# Shaping a minibinder against PhnG

The target is PhnG, a component of the bacterial C-P lyase system that breaks down phosphonates.

Target sequence: MKREDINDLAQIVSLEKLEKLYKKIDEKYKVKVLTSPTEQTLLVPVKDPISGGEFYAGEVLVTSTIVQVEDVKGWSMVMDTNEKLSLYTAVLDACFEANILKNEIKSLLKEAKKSIEDKRKKLNRKVNSTRVSFDLM

Starting binder, 70 residues: GNYLLRMRDRFRVPDRPIPVDVVFMISEPLSDEDFDHVVEMAQRVIKRALEKAVGSPFTLVSSTASLFEN

A model of the two together, with the target as the first chain:
Amino acid sequence: MKREDINDLAQIVSLEKLEKLYKKIDEKYKVKVLTSPTEQTLLVPVKDPISGGEFYAGEVLVTSTIVQVEDVKGWSMVMDTNEKLSLYTAVLDACFEANILKNEIKSLLKEAKKSIEDKRKKLNRKVNSTRVSFDLM
Amino acid sequence: GNYLLRMRDRFRVPDRPIPVDVVFMISEPLSDEDFDHVVEMAQRVIKRALEKAVGSPFTLVSSTASLFEN
């Protein structure tokens, strides 16, 4: 697990678990918010080169935060409007780089990743079972 | 101050080149290491958003990023 993975993986963790970890960090370490959670719209113009002239203009709403934990900056850019997720993610980013609770952060993110993978496997089995039933009708 | 970060990315879907030109605001100065980190984070956000919207995997081919001070 690399620092670059933090912003992606933190977004799939329950907010309650992130908040619990954030409070533990905030109680023990110096946490400064340099830029409060701020919404931005990334304008992503995409042109289909085959059609020659059609434009696909995407708007990607993100919430970004900048913090400093014990003199280490942390950054987040999370999807959609989510101020708490953005704050907590930035704090985890800083802590991971600073080697503060790094193993605890890794464990939390790995647990969340495994849970999402298990739910996807369970959903796939349910869909296949339903398809067989419809076919026999 | 205020800074503008501009990314000029090229993606492939699957074999069609898709240029993407994005600008966003940053309100803190960036060290060289912070700049590289923020660029990679933003690249992943953009890639995921495009994959979700298009329903196909996107592959980053190249990226050029610049920071401008206001």

The site combines a largely hydrophobic strand surface, including target L42, V44, W75 and M77, with a charged helix bearing target R3, E4 and D8. The binder covers it with its second strand, its first helix and the connecting loop.

All structures and binding outcomes here come from computation, not measurement. Each variant makes replacements in the parent, the best binder so far. Residues belong to the binder unless marked as the target's.

## 1. I18L, E28K, R44L, L50Y

This variant ranks far worse than the starting design. In the parent, E28 forms a salt bridge with target K73 and R44 with target D5 and D8, while I18 and L50 meet target V46 and V44. Lost charge pairing or a bulky tyrosine could be responsible, but no reliable binding geometry emerges to tell.

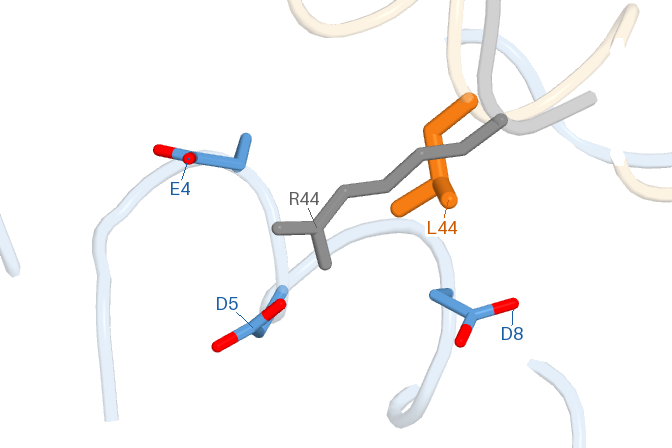
R44L near target E4, D5 and D8, with the old side chain gray, the new one orange and target residues blue. Each close-up shows one of several predicted models, with close polar atoms joined by dashes; the text follows the consensus of the predictions, so the two can differ.

## 2. K47R, A49W

Predicted binding is much weaker with this pair, and the binder's placement becomes uncertain. K47 has no persistent target contact, whereas A49 sits against target V60. Tryptophan plausibly overfills a space suited to a methyl group, although it is not tested alone.

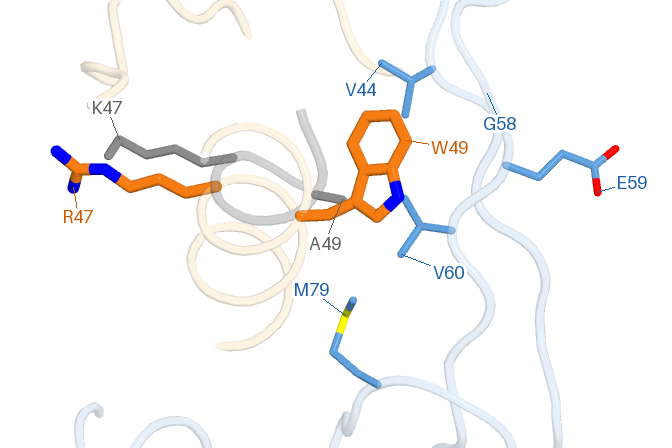
A49W and K47R with target V44, V60 and M79.

## 3. R16Y, F24W, D34G, V45K

These replacements score far below the parent. They remove R16's salt bridge to target D48 and alter three packing residues: F24 on target L42 and M77, D34 on target W75, and V45 on target M77. The new contacts cannot be assigned, but burying lysine is generally costly, and glycine tends to destabilize helices.

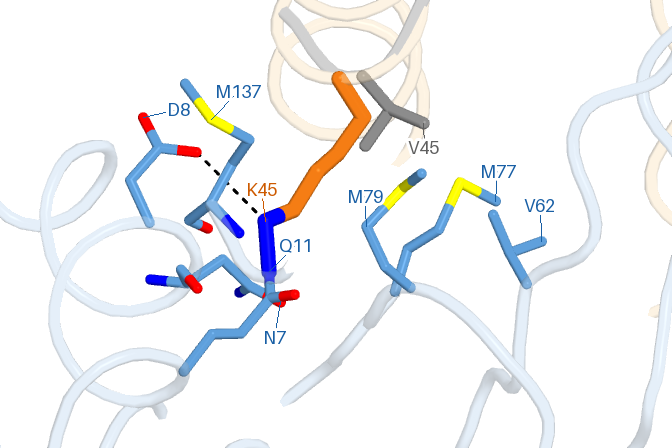
V45K among target Q11, V62, M77 and M79.

## 4. L30V, R44S

The modelled interface improves, and this variant becomes the parent. V30 keeps leucine's contact with target W75. S44 trades arginine's salt bridges and its contacts with target E4 for a hydrogen bond to target D8. The S27 hydrogen bond to target T35 and the E28 salt bridge to target K73 also disappear, so the contacts do not explain the gain.

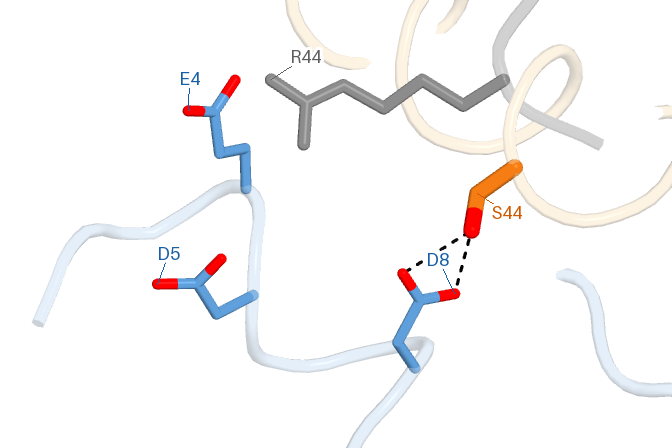
R44S beside target E4, D5 and D8.

## 5. I18V, F24Y, S27W, E28K

Against the new parent, this set ranks much worse and yields no dependable complex. Beforehand, S27 only grazes target T35, and E28 lies against target L34 and I66. Added bulk and reversed charge may disturb this loop, though the two strand replacements could also contribute.

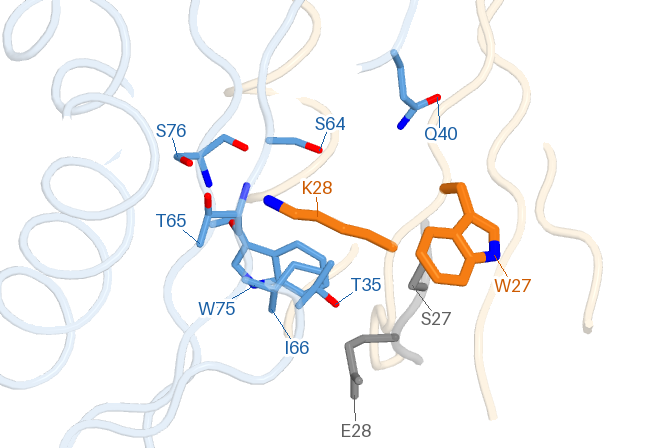
E28K and S27W, laid onto the parent's pose, near target T35, I66 and W75.

## 6. V23L, D34E

The pair scores well below the parent. L23 brushes target L42, where valine has no lasting contact. E34 still rests on target W75, but exchanges aspartate's hydrogen bond to it for a salt bridge with target K73. The binder shifts, perhaps to accommodate the longer side chain.

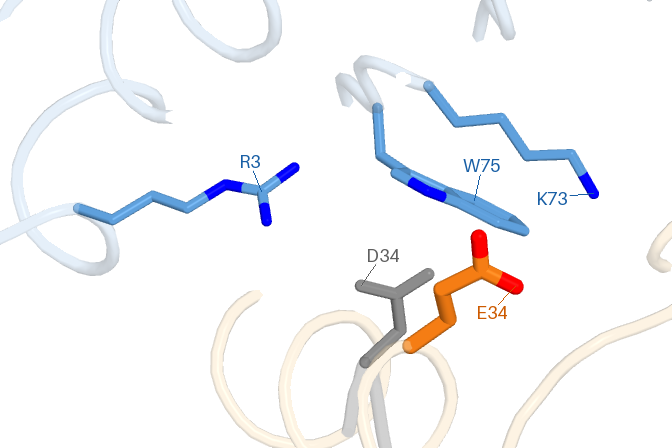
D34E with target R3, K73 and W75.

## 7. V22L, I26A

Here the modelled interface deteriorates sharply. The parent's V22 contacts target V44, and I26 contacts target W75. Leucine may crowd the first spot while alanine leaves a gap at the second, but the variant's position is too uncertain to check.

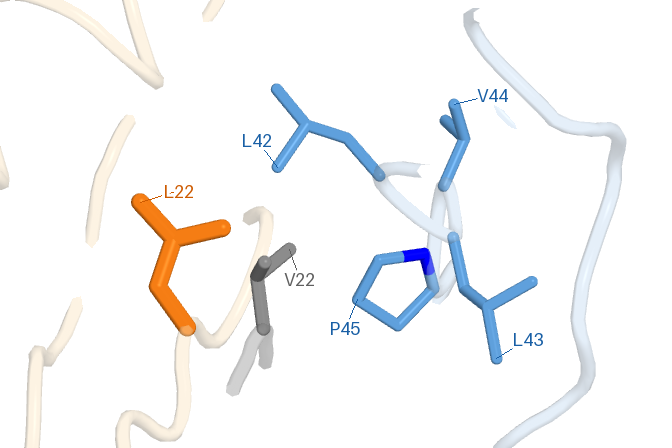
V22L beside target L42, V44 and P45.

## 8. E28M, D34E, R48E, K52E

Predicted binding is far weaker, with no trustworthy arrangement of the two chains. In the parent, R48 forms a salt bridge with target D8, so glutamate there probably turns attraction into repulsion. The packing residues E28 and D34 change too, leaving the cause unresolved.

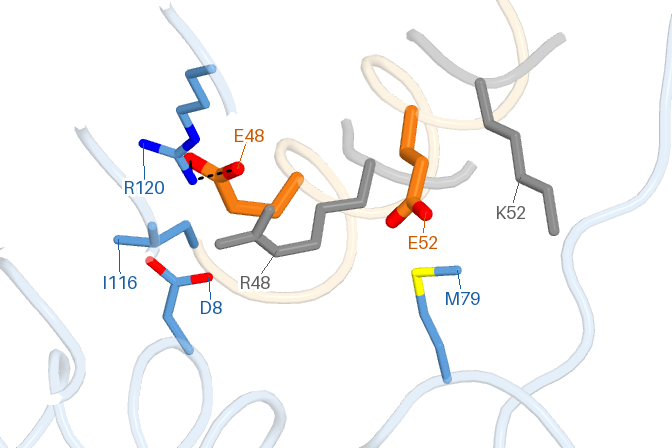
R48E and K52E with target D8, M79 and R120.

## 9. P17E, M25T

This variant ranks better and is carried forward. E17 loses proline's faint contact with target P49, while T25 retains the backbone hydrogen bond to target Q40. Neither adds a contact. Threonine favors strands and proline generally does not, so the benefit may lie in the binder's own conformation.

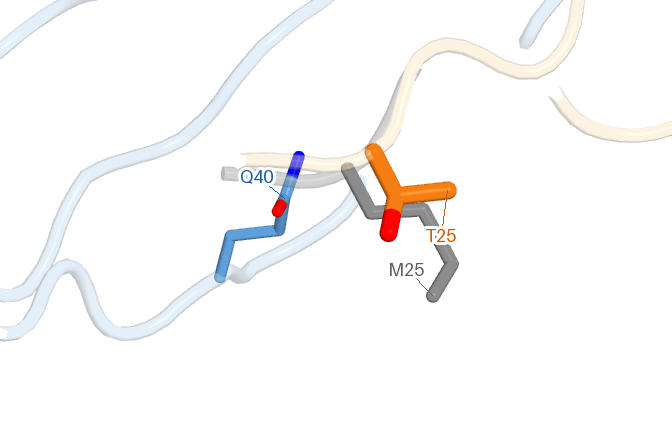
M25T next to target Q40.

## 10. I18K, E40R, F58N, L60V

The combination scores far below the parent. R40 turns a like-charge encounter with target E4 into a salt bridge, but K18 gives up isoleucine's packing against target V46. Positions 58 and 60 make no sustained target contact. The binder moves, gaining some contacts while separating V22 from target V44 and F24 from target L42. Lost hydrophobic packing seems to outweigh the new charge pair.

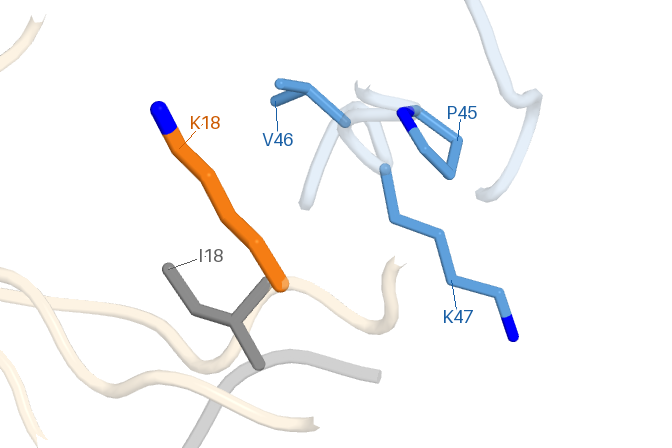
I18K near target P45, V46 and K47.

## 11. R16K, F24Y, A42I, L60F

Together these make predicted binding much weaker. Y24 keeps phenylalanine's contacts, reaches target Q40 and hydrogen-bonds to target S64. I42 stays on target M77, K16 loses arginine's contact with target P49, and F60 remains off the interface. The contacts give no clear explanation; crowding around target M77 or the cost of burying a hydroxyl are possibilities.

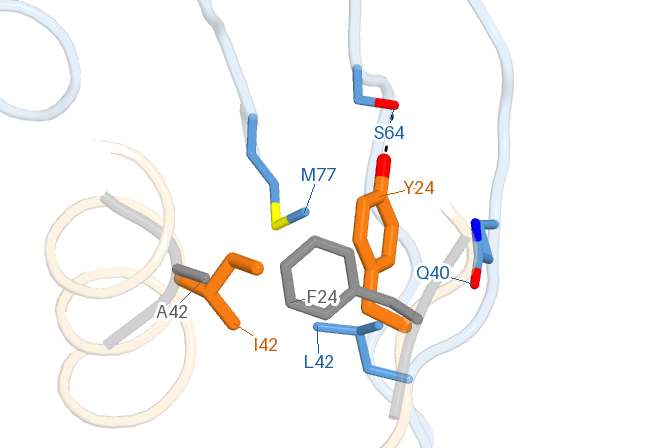
F24Y and A42I with target Q40, L42, S64 and M77.

## 12. D34E, I46V

This variant ranks worse than the parent. Position 46 skims target L42 and V44 with either side chain. E34 again swaps the hydrogen bond to target W75 for a salt bridge to target K73, and A42 loses contact with target M77. Alongside variant 6, this suggests that the shorter aspartate fits better.

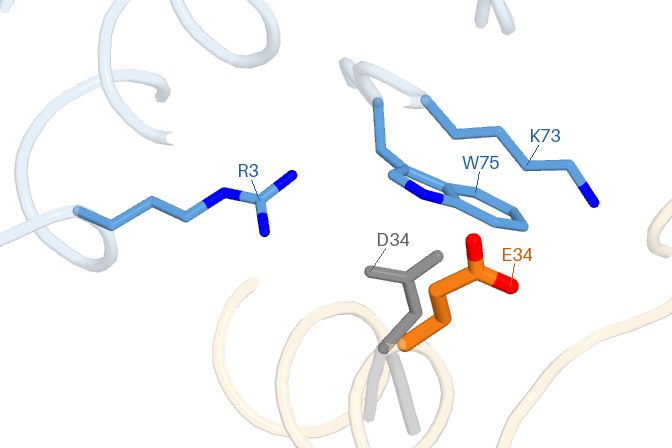
D34E beside target R3, K73 and W75.

## 13. V22F, V38R, V45I, L60W

The modelled interface deteriorates severely, and the binder cannot be placed with confidence. The parent's V22, V38 and V45 lie against target V44, W75 and M77, respectively. All three grow and one gains a charge, which may be more than this surface accommodates.

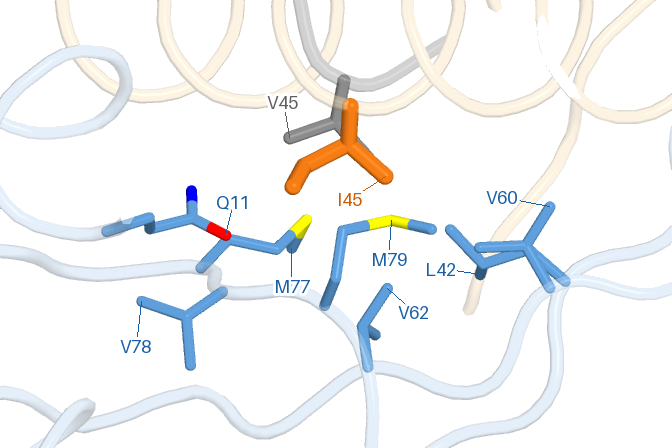
V45I among target L42, V60, V62 and M77.

## 14. D34V, R48K

With these two, the design ranks far worse. K48 preserves the salt bridge to target D8. V34 touches target W75, but its side chain cannot hydrogen-bond. The binder shifts, breaking hydrogen bonds from P29 to target K73 and from H37 to target R3, which suggests that D34 helps hold it in position.

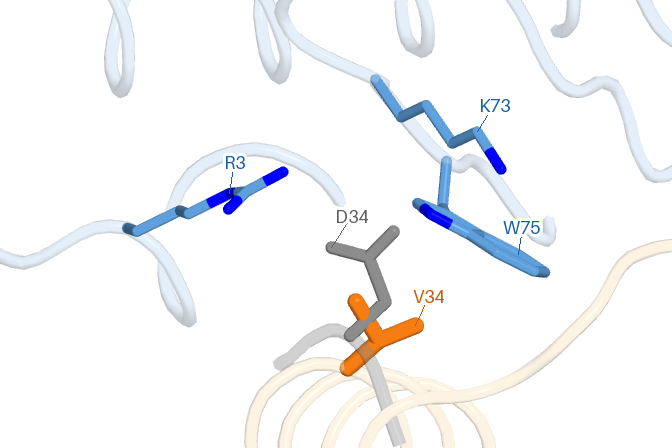
D34V near target R3, K73 and W75.

## 15. I18L, L60I

Predicted binding is essentially unchanged, so the parent stays. L18 lightly touches target K47 in place of isoleucine's packing on target V46, and position 60 still lacks a stable contact. These conservative replacements appear tolerated together.

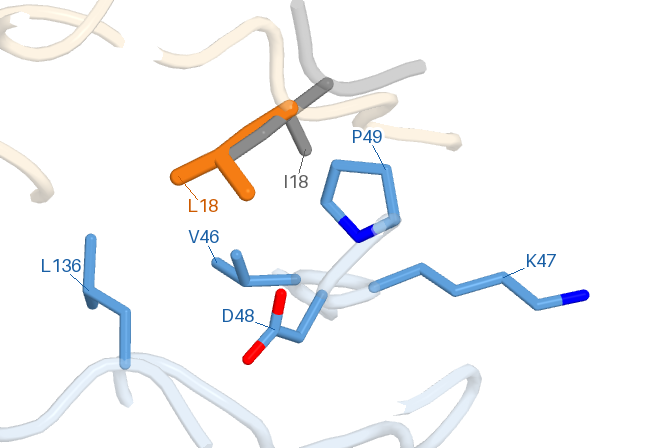
I18L with target V46, K47 and P49.

## 16. I18L, P19D, V23L, A53E

This variant scores above the parent and replaces it. The binder shifts, with L18 against target V46, L23 grazing target L42 and R48 reaching target M79. Whereas P19 only skims target P45, D19 contacts target P49 and forms a backbone-to-backbone hydrogen bond with target K47. Removing proline frees a backbone NH, which may permit this pairing. E53 trades alanine's contact with target A57 for packing and a hydrogen bond with target Y56. No single replacement can be credited.

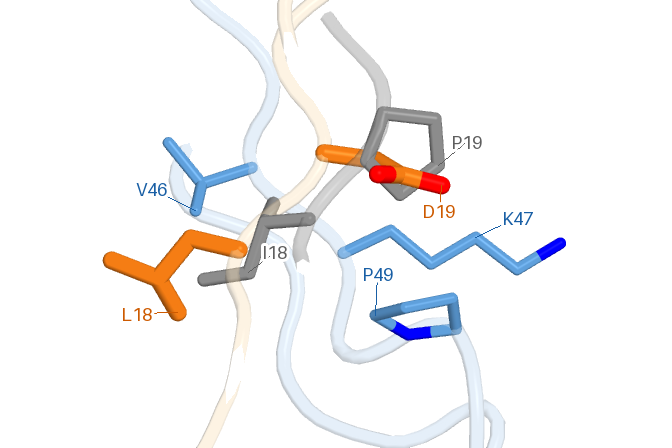
I18L and P19D beside target V46, K47 and P49.

## What the target wants from a binder

Variant 16 is the best design overall, ranking far better than the start with a confidently predicted interface. It carries P17E, I18L, P19D, V23L, M25T, L30V, R44S and A53E.

Final sequence: GNYLLRMRDRFRVPDRELDVDVLFTISEPVSDEDFDHVVEMAQSVIKRALEKEVGSPFTLVSSTASLFEN

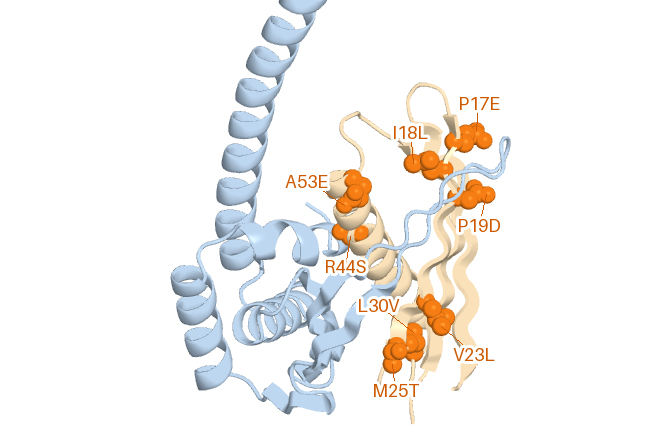
The final complex, with the target pale blue, the binder pale orange and side chains that differ from the start as orange spheres.

The predictions favor a closely fitted hydrophobic center. Along the strand, L18, V20 and V22 cover target V46 and V44, and F24 spans target L42 and M77. I26, V30, V38 and M41 surround target W75, while V45 meets target M77 and the small A49 meets target V60.

Around this center, they favor well-placed polar groups: aspartate at 34, H37 bonding to target R3 and D93, S44 and R48 facing target D8, and E53 at target Y56. Positions 19, 25 and 29 supply backbone hydrogen bonds, and both proline removals from the second strand accompany gains.

Because replacements always come in groups, the cautions are inferences. The predictions disfavor enlarging positions 22, 24, 42 or 49, placing positive charge at 18, 38 or 45, and replacing D34. A new salt bridge is no guarantee of stronger predicted binding, especially when it comes with disturbed packing.